# A nanobody against the bacterial zinc chelation protein SecC

The target was the bacterial zinc chelation protein SecC: MVKIGRNDPCPCGSGQKYKRCCLPRDEATAAERAAADRAAALVDERSAADAAIHAEDDGLDDASNVVIDLIDAGRLDEAEQAAHDLLERYPQVHDGLERLAMVCAARGDRVRAAEYYRKAADFVHAHADLYDPTMEIYLRRRVTECESPNG

The starting nanobody, numbered sequentially along its chain, was: QVQLVESGGGLVQAGGSLRLSCAASRRPYRILVMAWFRQAPGKEREFVAKIKSYTGKTTYGDSVKGRFTISRDKGKNTVYLQMDSLKPEDTAVYYCAALARLIFSLRGESDTYWGQGTQVTVSS

Predicted complex (target, then binder):
Amino acid sequence: MVKIGRNDPCPCGSGQKYKRCCLPRDEATAAERAAADRAAALVDERSAADAAIHAEDDGLDDASNVVIDLIDAGRLDEAEQAAHDLLERYPQVHDGLERLAMVCAARGDRVRAAEYYRKAADFVHAHADLYDPTMEIYLRRRVTECESPNG
Amino acid sequence: QVQLVESGGGLVQAGGSLRLSCAASRRPYRILVMAWFRQAPGKEREFVAKIKSYTGKTTYGDSVKGRFTISRDKGKNTVYLQMDSLKPEDTAVYYCAALARLIFSLRGESDTYWGQGTQVTVSS
């Protein structure tokens, strides 16, 4: 597209010089587009950075959520197997023990649910350098809830 | 929300060394990954290094391998970036980032949190 000079007839057909007709609007539009382009580039940079943090596929969140999905679907045998797989694949975190407790609770086996929640709490206690103390408190509350006489 | 505070930036001569620190709040969040990124003027934000909290596994960007070392303070959510053999090309704002998830969420959903950045300037 040929550049339009400031003193040329305005391309809108008004008969006025470009600078006195559409130029201020066109400059404002160009500035808005430049600002939008910069904003989009900043969003793209953050998206790439998020991908770099996630680039190492550890799969923990997905594997943990699969157990919950199976419990919600009533597929408890599959949920139990997935929880055991979670524990085997990620032995350095409490997640597999907690999911096994949840499967047992969904089966109505409150004794085994309490046992797995206690194992998870003991694991968190032994790894205090990796866990906030509130995690152990939460897990021990789950034990108490499983052991309730009216439950 | 996780709050990240960077420190240790400054001016250093080429060939020199600098150590950055990033302290993270962890309540009520579980920090899964801590990372460093950098952004030079007019350039895209670049991955520098990351460390997984529960394994200690480290990963580095190609431009810093062998010169930079990421480490964490066991027992605290503090991560360090030791920068050796610095070059003028390392001049940038360095950002700390964390992948964290809320402790009480039934589903594991992790979000990324960013610090405000610290300036590193390497003079020739």

All structures and binding outcomes here were computed predictions, not measurements.

## The CDR loops and the surface around target Val93

The first variant combined Y54R and L99P. Binder Tyr54 had hydrogen-bonded to target Asp58 and rested on Leu60 and Val93, while Leu99 lay against target Ile53 and His54. The predicted loss was large, and the starting design remained the parent sequence. No reliable pose emerged; losing the ring or constraining CDR3 with proline could each have been responsible.

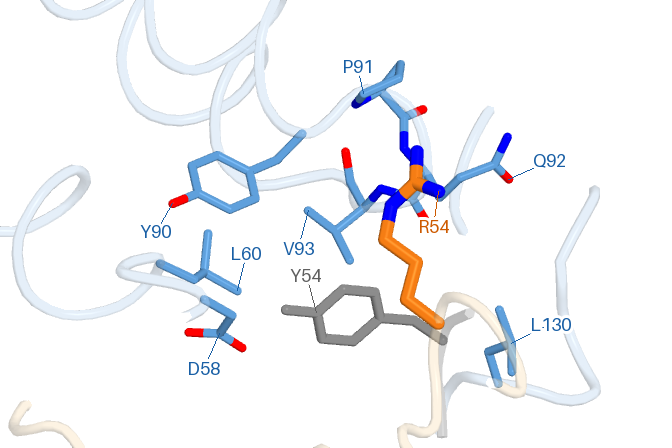
Y54R laid onto the earlier pose near target Asp58, Leu60 and Val93, with the old side chain gray, the new one orange and target residues blue. Throughout, dashed lines are the polar contacts of just the one model drawn; some don't hold up in repeat predictions, and the text doesn't count them.

Next came R30N and S110G. Arg30 had touched target Val93 and Tyr131 and paired with Asp95, and Ser110 had hydrogen-bonded to target Asp61. Predicted binding was essentially unchanged, and neither replacement was kept. Asn30 retained target Tyr131 and bonded to the Asp132 backbone, suggesting that the salt bridge was dispensable.

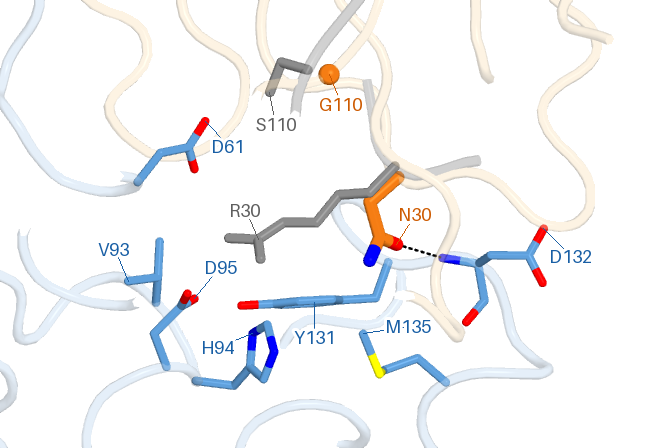
R30N and S110G with target Asp61, Asp95, Tyr131 and Asp132.

R27K and R30F replaced that same Arg30 along with Arg27, which had leaned on target Asp132. The pair was predicted to improve binding and entered the parent sequence. Lys27 only grazed the aspartate, while Phe30 covered target Val93 and Tyr131. A ring probably suited these largely nonpolar side chains better than a charge did.

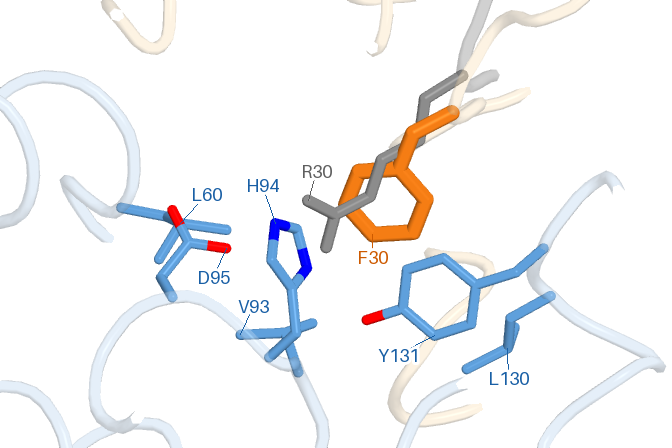
R30F beside target Val93, Asp95 and Tyr131.

In CDR2, S53Y enlarged a serine that hardly reached target Leu130, and Y54F removed the hydroxyl bonded to target Asp58. The model saw no real difference, so the parent stayed. Both new rings met target Leu130, and Phe54 also reached target Tyr131, perhaps offsetting the lost bond.

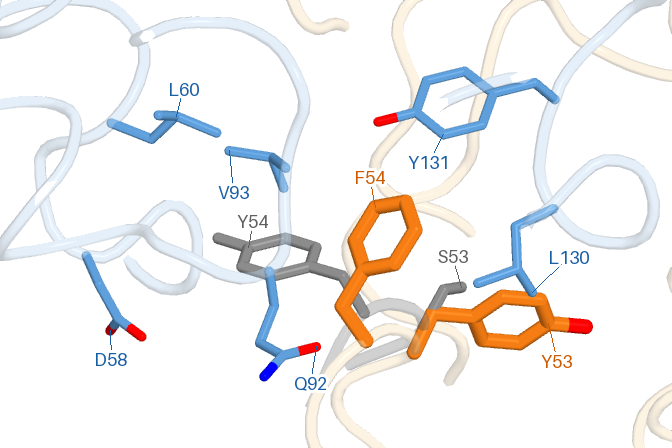
S53Y and Y54F with target Asp58, Leu130 and Tyr131.

A98H, R101A and F104L altered CDR3. Ala98 had brushed target Ile53, Arg101 had bridged target Asp61 and Asp95, and Phe104 had rested on target Tyr138. By the model, this variant was less likely to bind, and it was dropped. Leu104 found target Met135, but His98 and Ala101 held no lasting contact. Losing the arginine's salt bridges was a plausible cause.

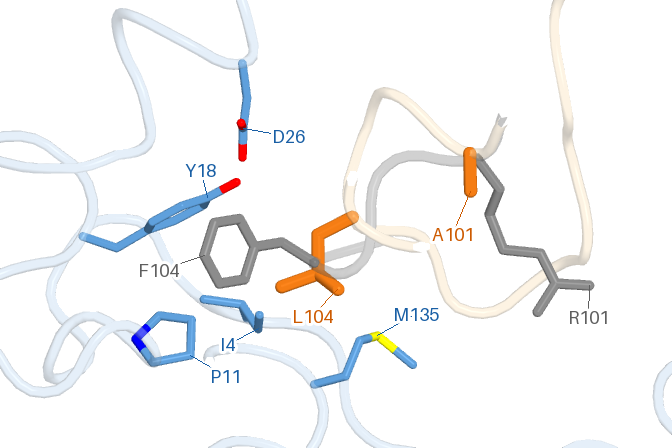
R101A and F104L, with the old binder laid onto the new pose and target residues including Tyr18, Asp26 and Met135.

## Target Asp57 to Asp61 and the Ala128 to Tyr138 stretch

P28G and L32K changed two loosely engaged CDR1 residues, Pro28 near target Asp132 and Leu32 near target Leu60 and Asp61. The result was a predicted gain, and both were carried forward. Lys32 formed salt bridges with target Asp57 and Asp61, the Gly28 backbone bonded to target Asp132, and binder Arg26 engaged the target backbone from Ala128 to Leu130. Complementary charge and a freer loop may both have helped.

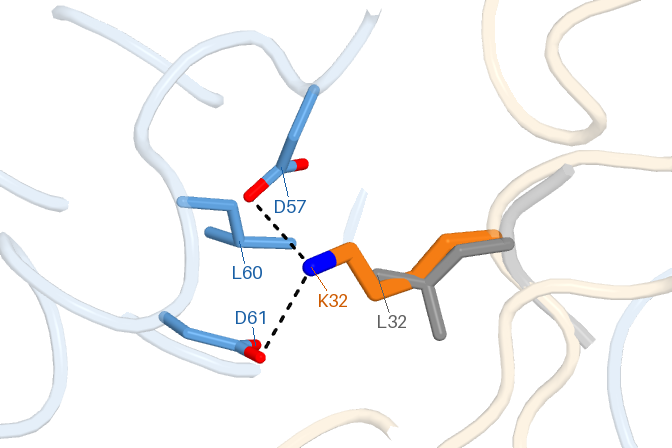
L32K with target Asp57, Leu60 and Asp61.

Y54V came with F104Y. Tyr54 by then touched target Gln92 and Leu130 besides its original partners, and Phe104 still lay on target Tyr138. Predicted binding was reduced, and the parent was retained. Tyr104 added a hydrogen bond to target Thr134, but Val54 kept only Gln92 and Leu130 of the target, apparently being too short to span the site.

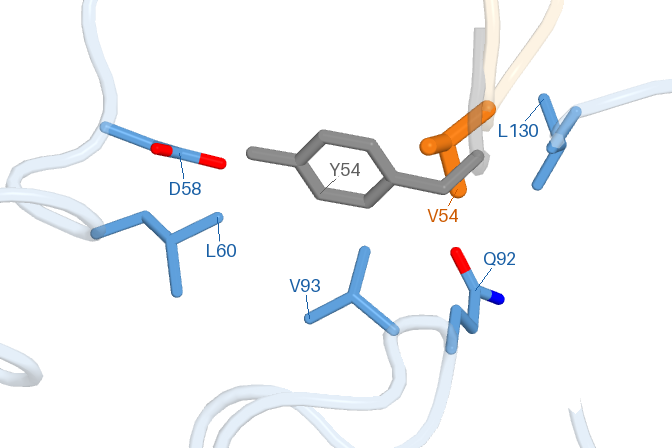
Y54V among target Asp58, Leu60, Gln92, Val93 and Leu130.

Y54N and F104L revisited those positions, joined by L106T at a leucine that skimmed target Ile68, Arg99 and Met102. The combination was predicted to impair binding and was discarded. Asn54 touched only target Gln92 and Val93, Leu104 met target Thr134 and Tyr138, and Thr106 stayed peripheral. Reduced coverage at position 54 again seemed a likely contributor.

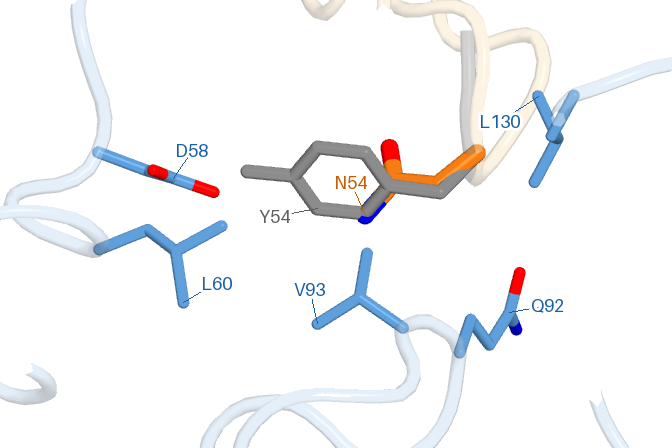
Y54N with target Asp58, Gln92 and Val93.

## The target Ile53 helix and the rim near Thr134

L106V shortened the same leucine, and T112S trimmed a threonine lying against target Ile53. Modelled binding held level, and neither was adopted. The Val106 backbone bonded to target Arg99 and Ser112 to target Asp50, possibly balancing the packing that was lost.

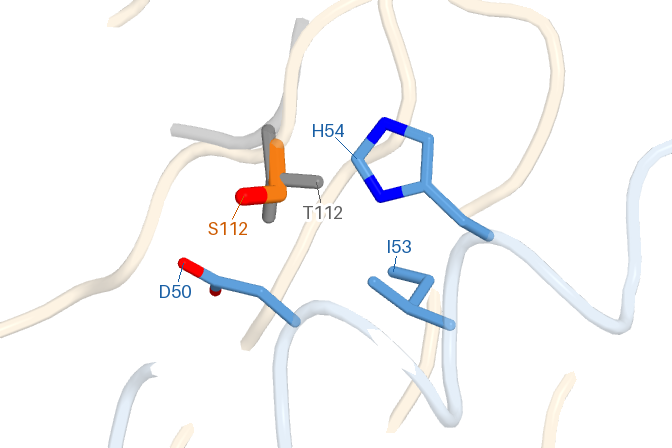
T112S beside target Asp50, Ile53 and His54.

The next variant carried K27I, S53Y and D111E. Lys27 had rested on target Thr134, Ser53 had grazed target Leu130, and Asp111 had no stable partner. With predicted binding about the same, the parent sequence stood. Tyr53 settled against target Leu130, while Ile27 and Glu111 made only glancing contacts, so one minor contact may simply have replaced another.

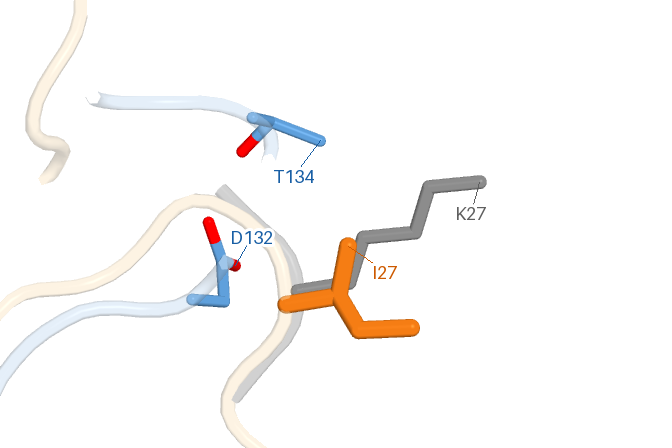
K27I near target Asp132 and Thr134.

F30G, V33A and Y54D replaced the ring on target Val93 and Tyr131, the valine on target Ile53, and the tyrosine bonded to target Asp58. Predicted binding fell sharply, and the variant was rejected. The pose shifted: Gly30 lost contact, Ala33 scarcely reached the helix, Asp54 faced the like charge of target Asp58, and binder Arg26 lost backbone bonds. Lost packing and repulsion probably compounded each other.

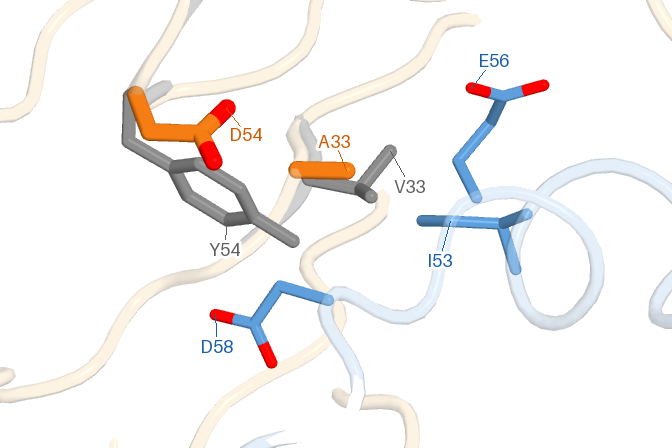
Y54D and V33A with target Ile53, Glu56 and Asp58, the old binder laid onto the new pose.

## Target Asp58 and the Asn65 helix

K27R and K52E changed the lysine on target Thr134 and the lysine paired with target Asp58. A predicted loss followed, leaving the parent in place. Arg27 merely brushed target Asp132, while Glu52 put a negative charge beside target Asp58. Turning attraction into repulsion was the likelier explanation.

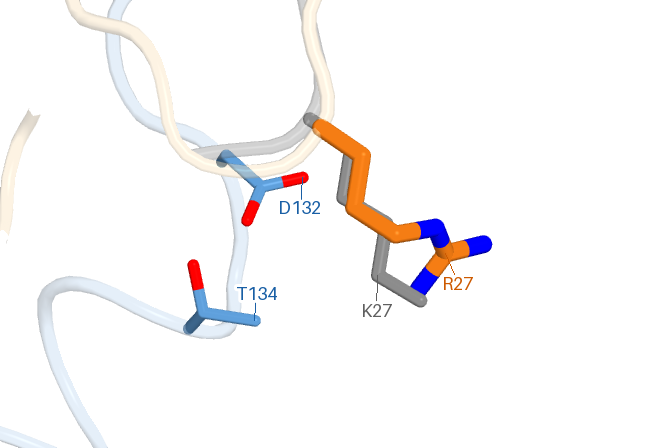
K27R with target Asp132 and Thr134.

R107N, G108K and S110K came together in CDR3. Arg107 had touched target Ile68 and paired with Asp69 and Asp72; Gly108 had hydrogen-bonded to target Asn65, and Ser110 to target His54 and Asp61. The model rated the variant less likely to bind, and it was set aside. Asn107 disengaged, Lys108 paired with target Asp69, and Lys110 lay on target His54. The added lysines apparently could not make up for the original polar network.

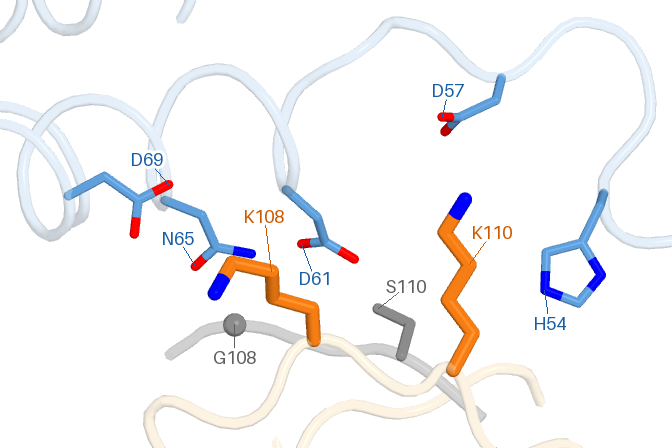
G108K and S110K with target His54, Asp61, Asn65 and Asp69.

## From target Tyr138 to His94 and its neighbors

K27R returned alongside S53L and F104G. Lys27 had contacted target Thr134, Ser53 had been just within reach of target Leu130, and Phe104 had lain on target Tyr138. Predicted binding improved, making this the parent sequence. All three new residues touched the target only lightly, but binder Arg26 gained contact with target Asp132, Gly28 with target Thr134, and Phe30 with target His94. Removing the ring may have let CDR1 seat more closely, although no replacement was tested alone.

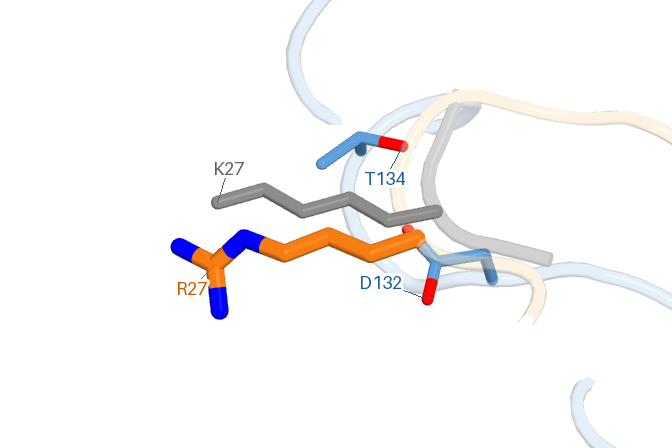
K27R alongside target Asp132 and Thr134.

F30R and L53S restored two starting residues. Phe30 had been nestled among target Val93, His94, Tyr131 and Met135, whereas Leu53 only skimmed target Leu130. The predicted loss was large, and the reversions were not kept. Arg30 paired with target Asp95 but retained only Tyr131 of the ring's partners, and binder Arg101 lost its own bridge to that aspartate. Since Ser53 stayed marginal, position 30 probably mattered more.

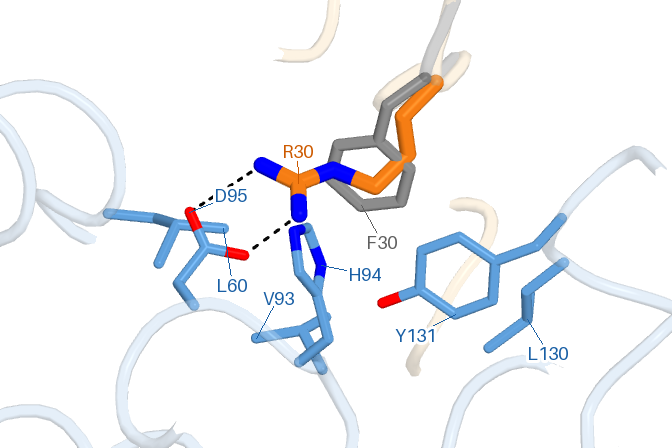
F30R near target Val93, His94, Asp95 and Tyr131, the old binder laid onto the new pose.

R27Q, K50N and G108Y replaced the lightly engaged Arg27, a lysine paired with target Glu56, and the glycine bonded to target Asn65. Predicted binding barely moved, and the parent was retained. Gln27 remained peripheral and Asn50 lost the salt bridge. Tyr108 kept the backbone bond, lay against target Asp61, Ser64 and Arg99, and bonded to target Glu98, so gains and losses may have cancelled.

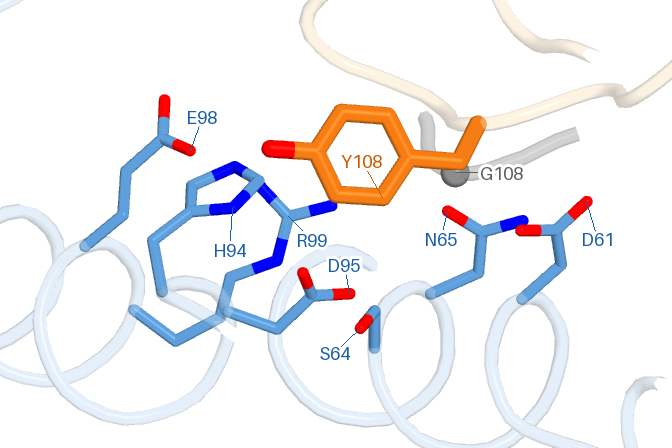
G108Y with target Asp61, Ser64, Asn65, Glu98 and Arg99.

F30Y and Y54F added a hydroxyl to the ring among target Val93, His94, Tyr131 and Met135, and removed the one bonded to target Asp58. Together they were predicted to impair binding severely and were discarded. Tyr30 lost target Val93 and Met135, while Phe54 lost target Asp58 and Leu60 but reached Tyr131. Y54F had been tolerated earlier, which suggested a poor fit for the hydroxyl at position 30, though Tyr53 might have compensated in that earlier variant.

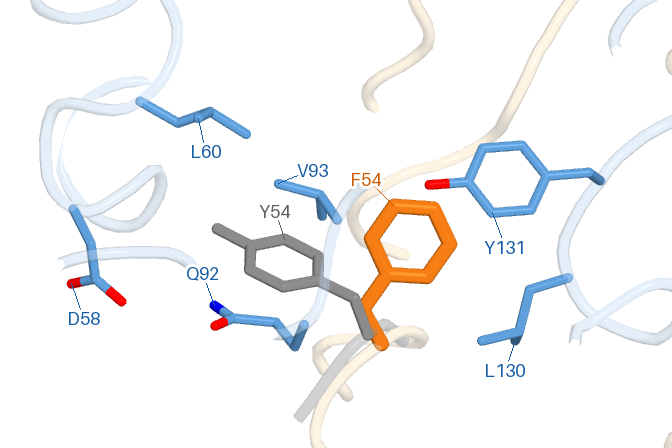
Y54F with target Asp58, Leu60, Val93 and Tyr131.

## The interface as a whole

The best design was the variant that introduced K27R, S53L and F104G: QVQLVESGGGLVQAGGSLRLSCAASRRGYFIKVMAWFRQAPGKEREFVAKIKLYTGKTTYGDSVKGRFTISRDKGKNTVYLQMDSLKPEDTAVYYCAALARLIGSLRGESDTYWGQGTQVTVSS

It differed from the start by P28G, R30F, L32K, S53L and F104G. Its interface was modelled with confidence, and its predicted binding was greatly improved.

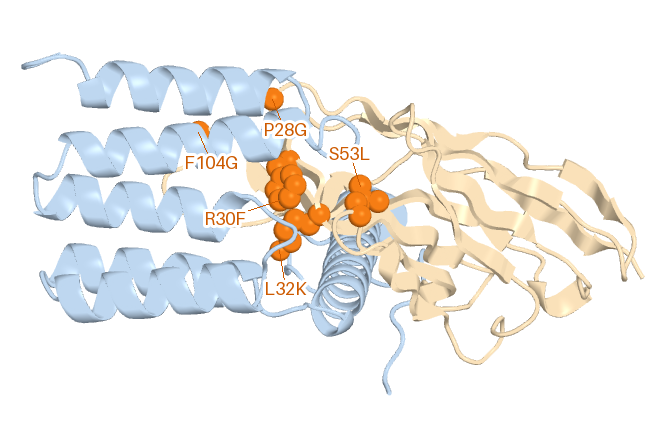
The final complex, with the target pale blue, the binder pale orange and side chains that differ from the start as orange spheres.

The predictions favored two binder rings around target Val93: phenylalanine at position 30, and tyrosine at 54 with its hydroxyl reaching target Asp58. Around them, they favored positive side chains placed against target acids, with Lys32 at Asp61, Lys52 at Asp58, Arg101 at Asp61 and Asp95, and Arg107 at Asp69. Binder Arg26 and Gly28 held the target's Ala128 to Thr134 stretch through hydrogen bonds, while binder Val33, Phe37 and Leu99 covered the helix around target Ile53.

Binder positions 27 and 53 appeared tolerant, and 104 needed no ring. Because replacements always came in groups, these assignments remained inferences. On that footing, the predictions argued against small or charged residues at 54, replacing Phe30 even with tyrosine, placing acids opposite target Asp58, and stripping the arginines from CDR3.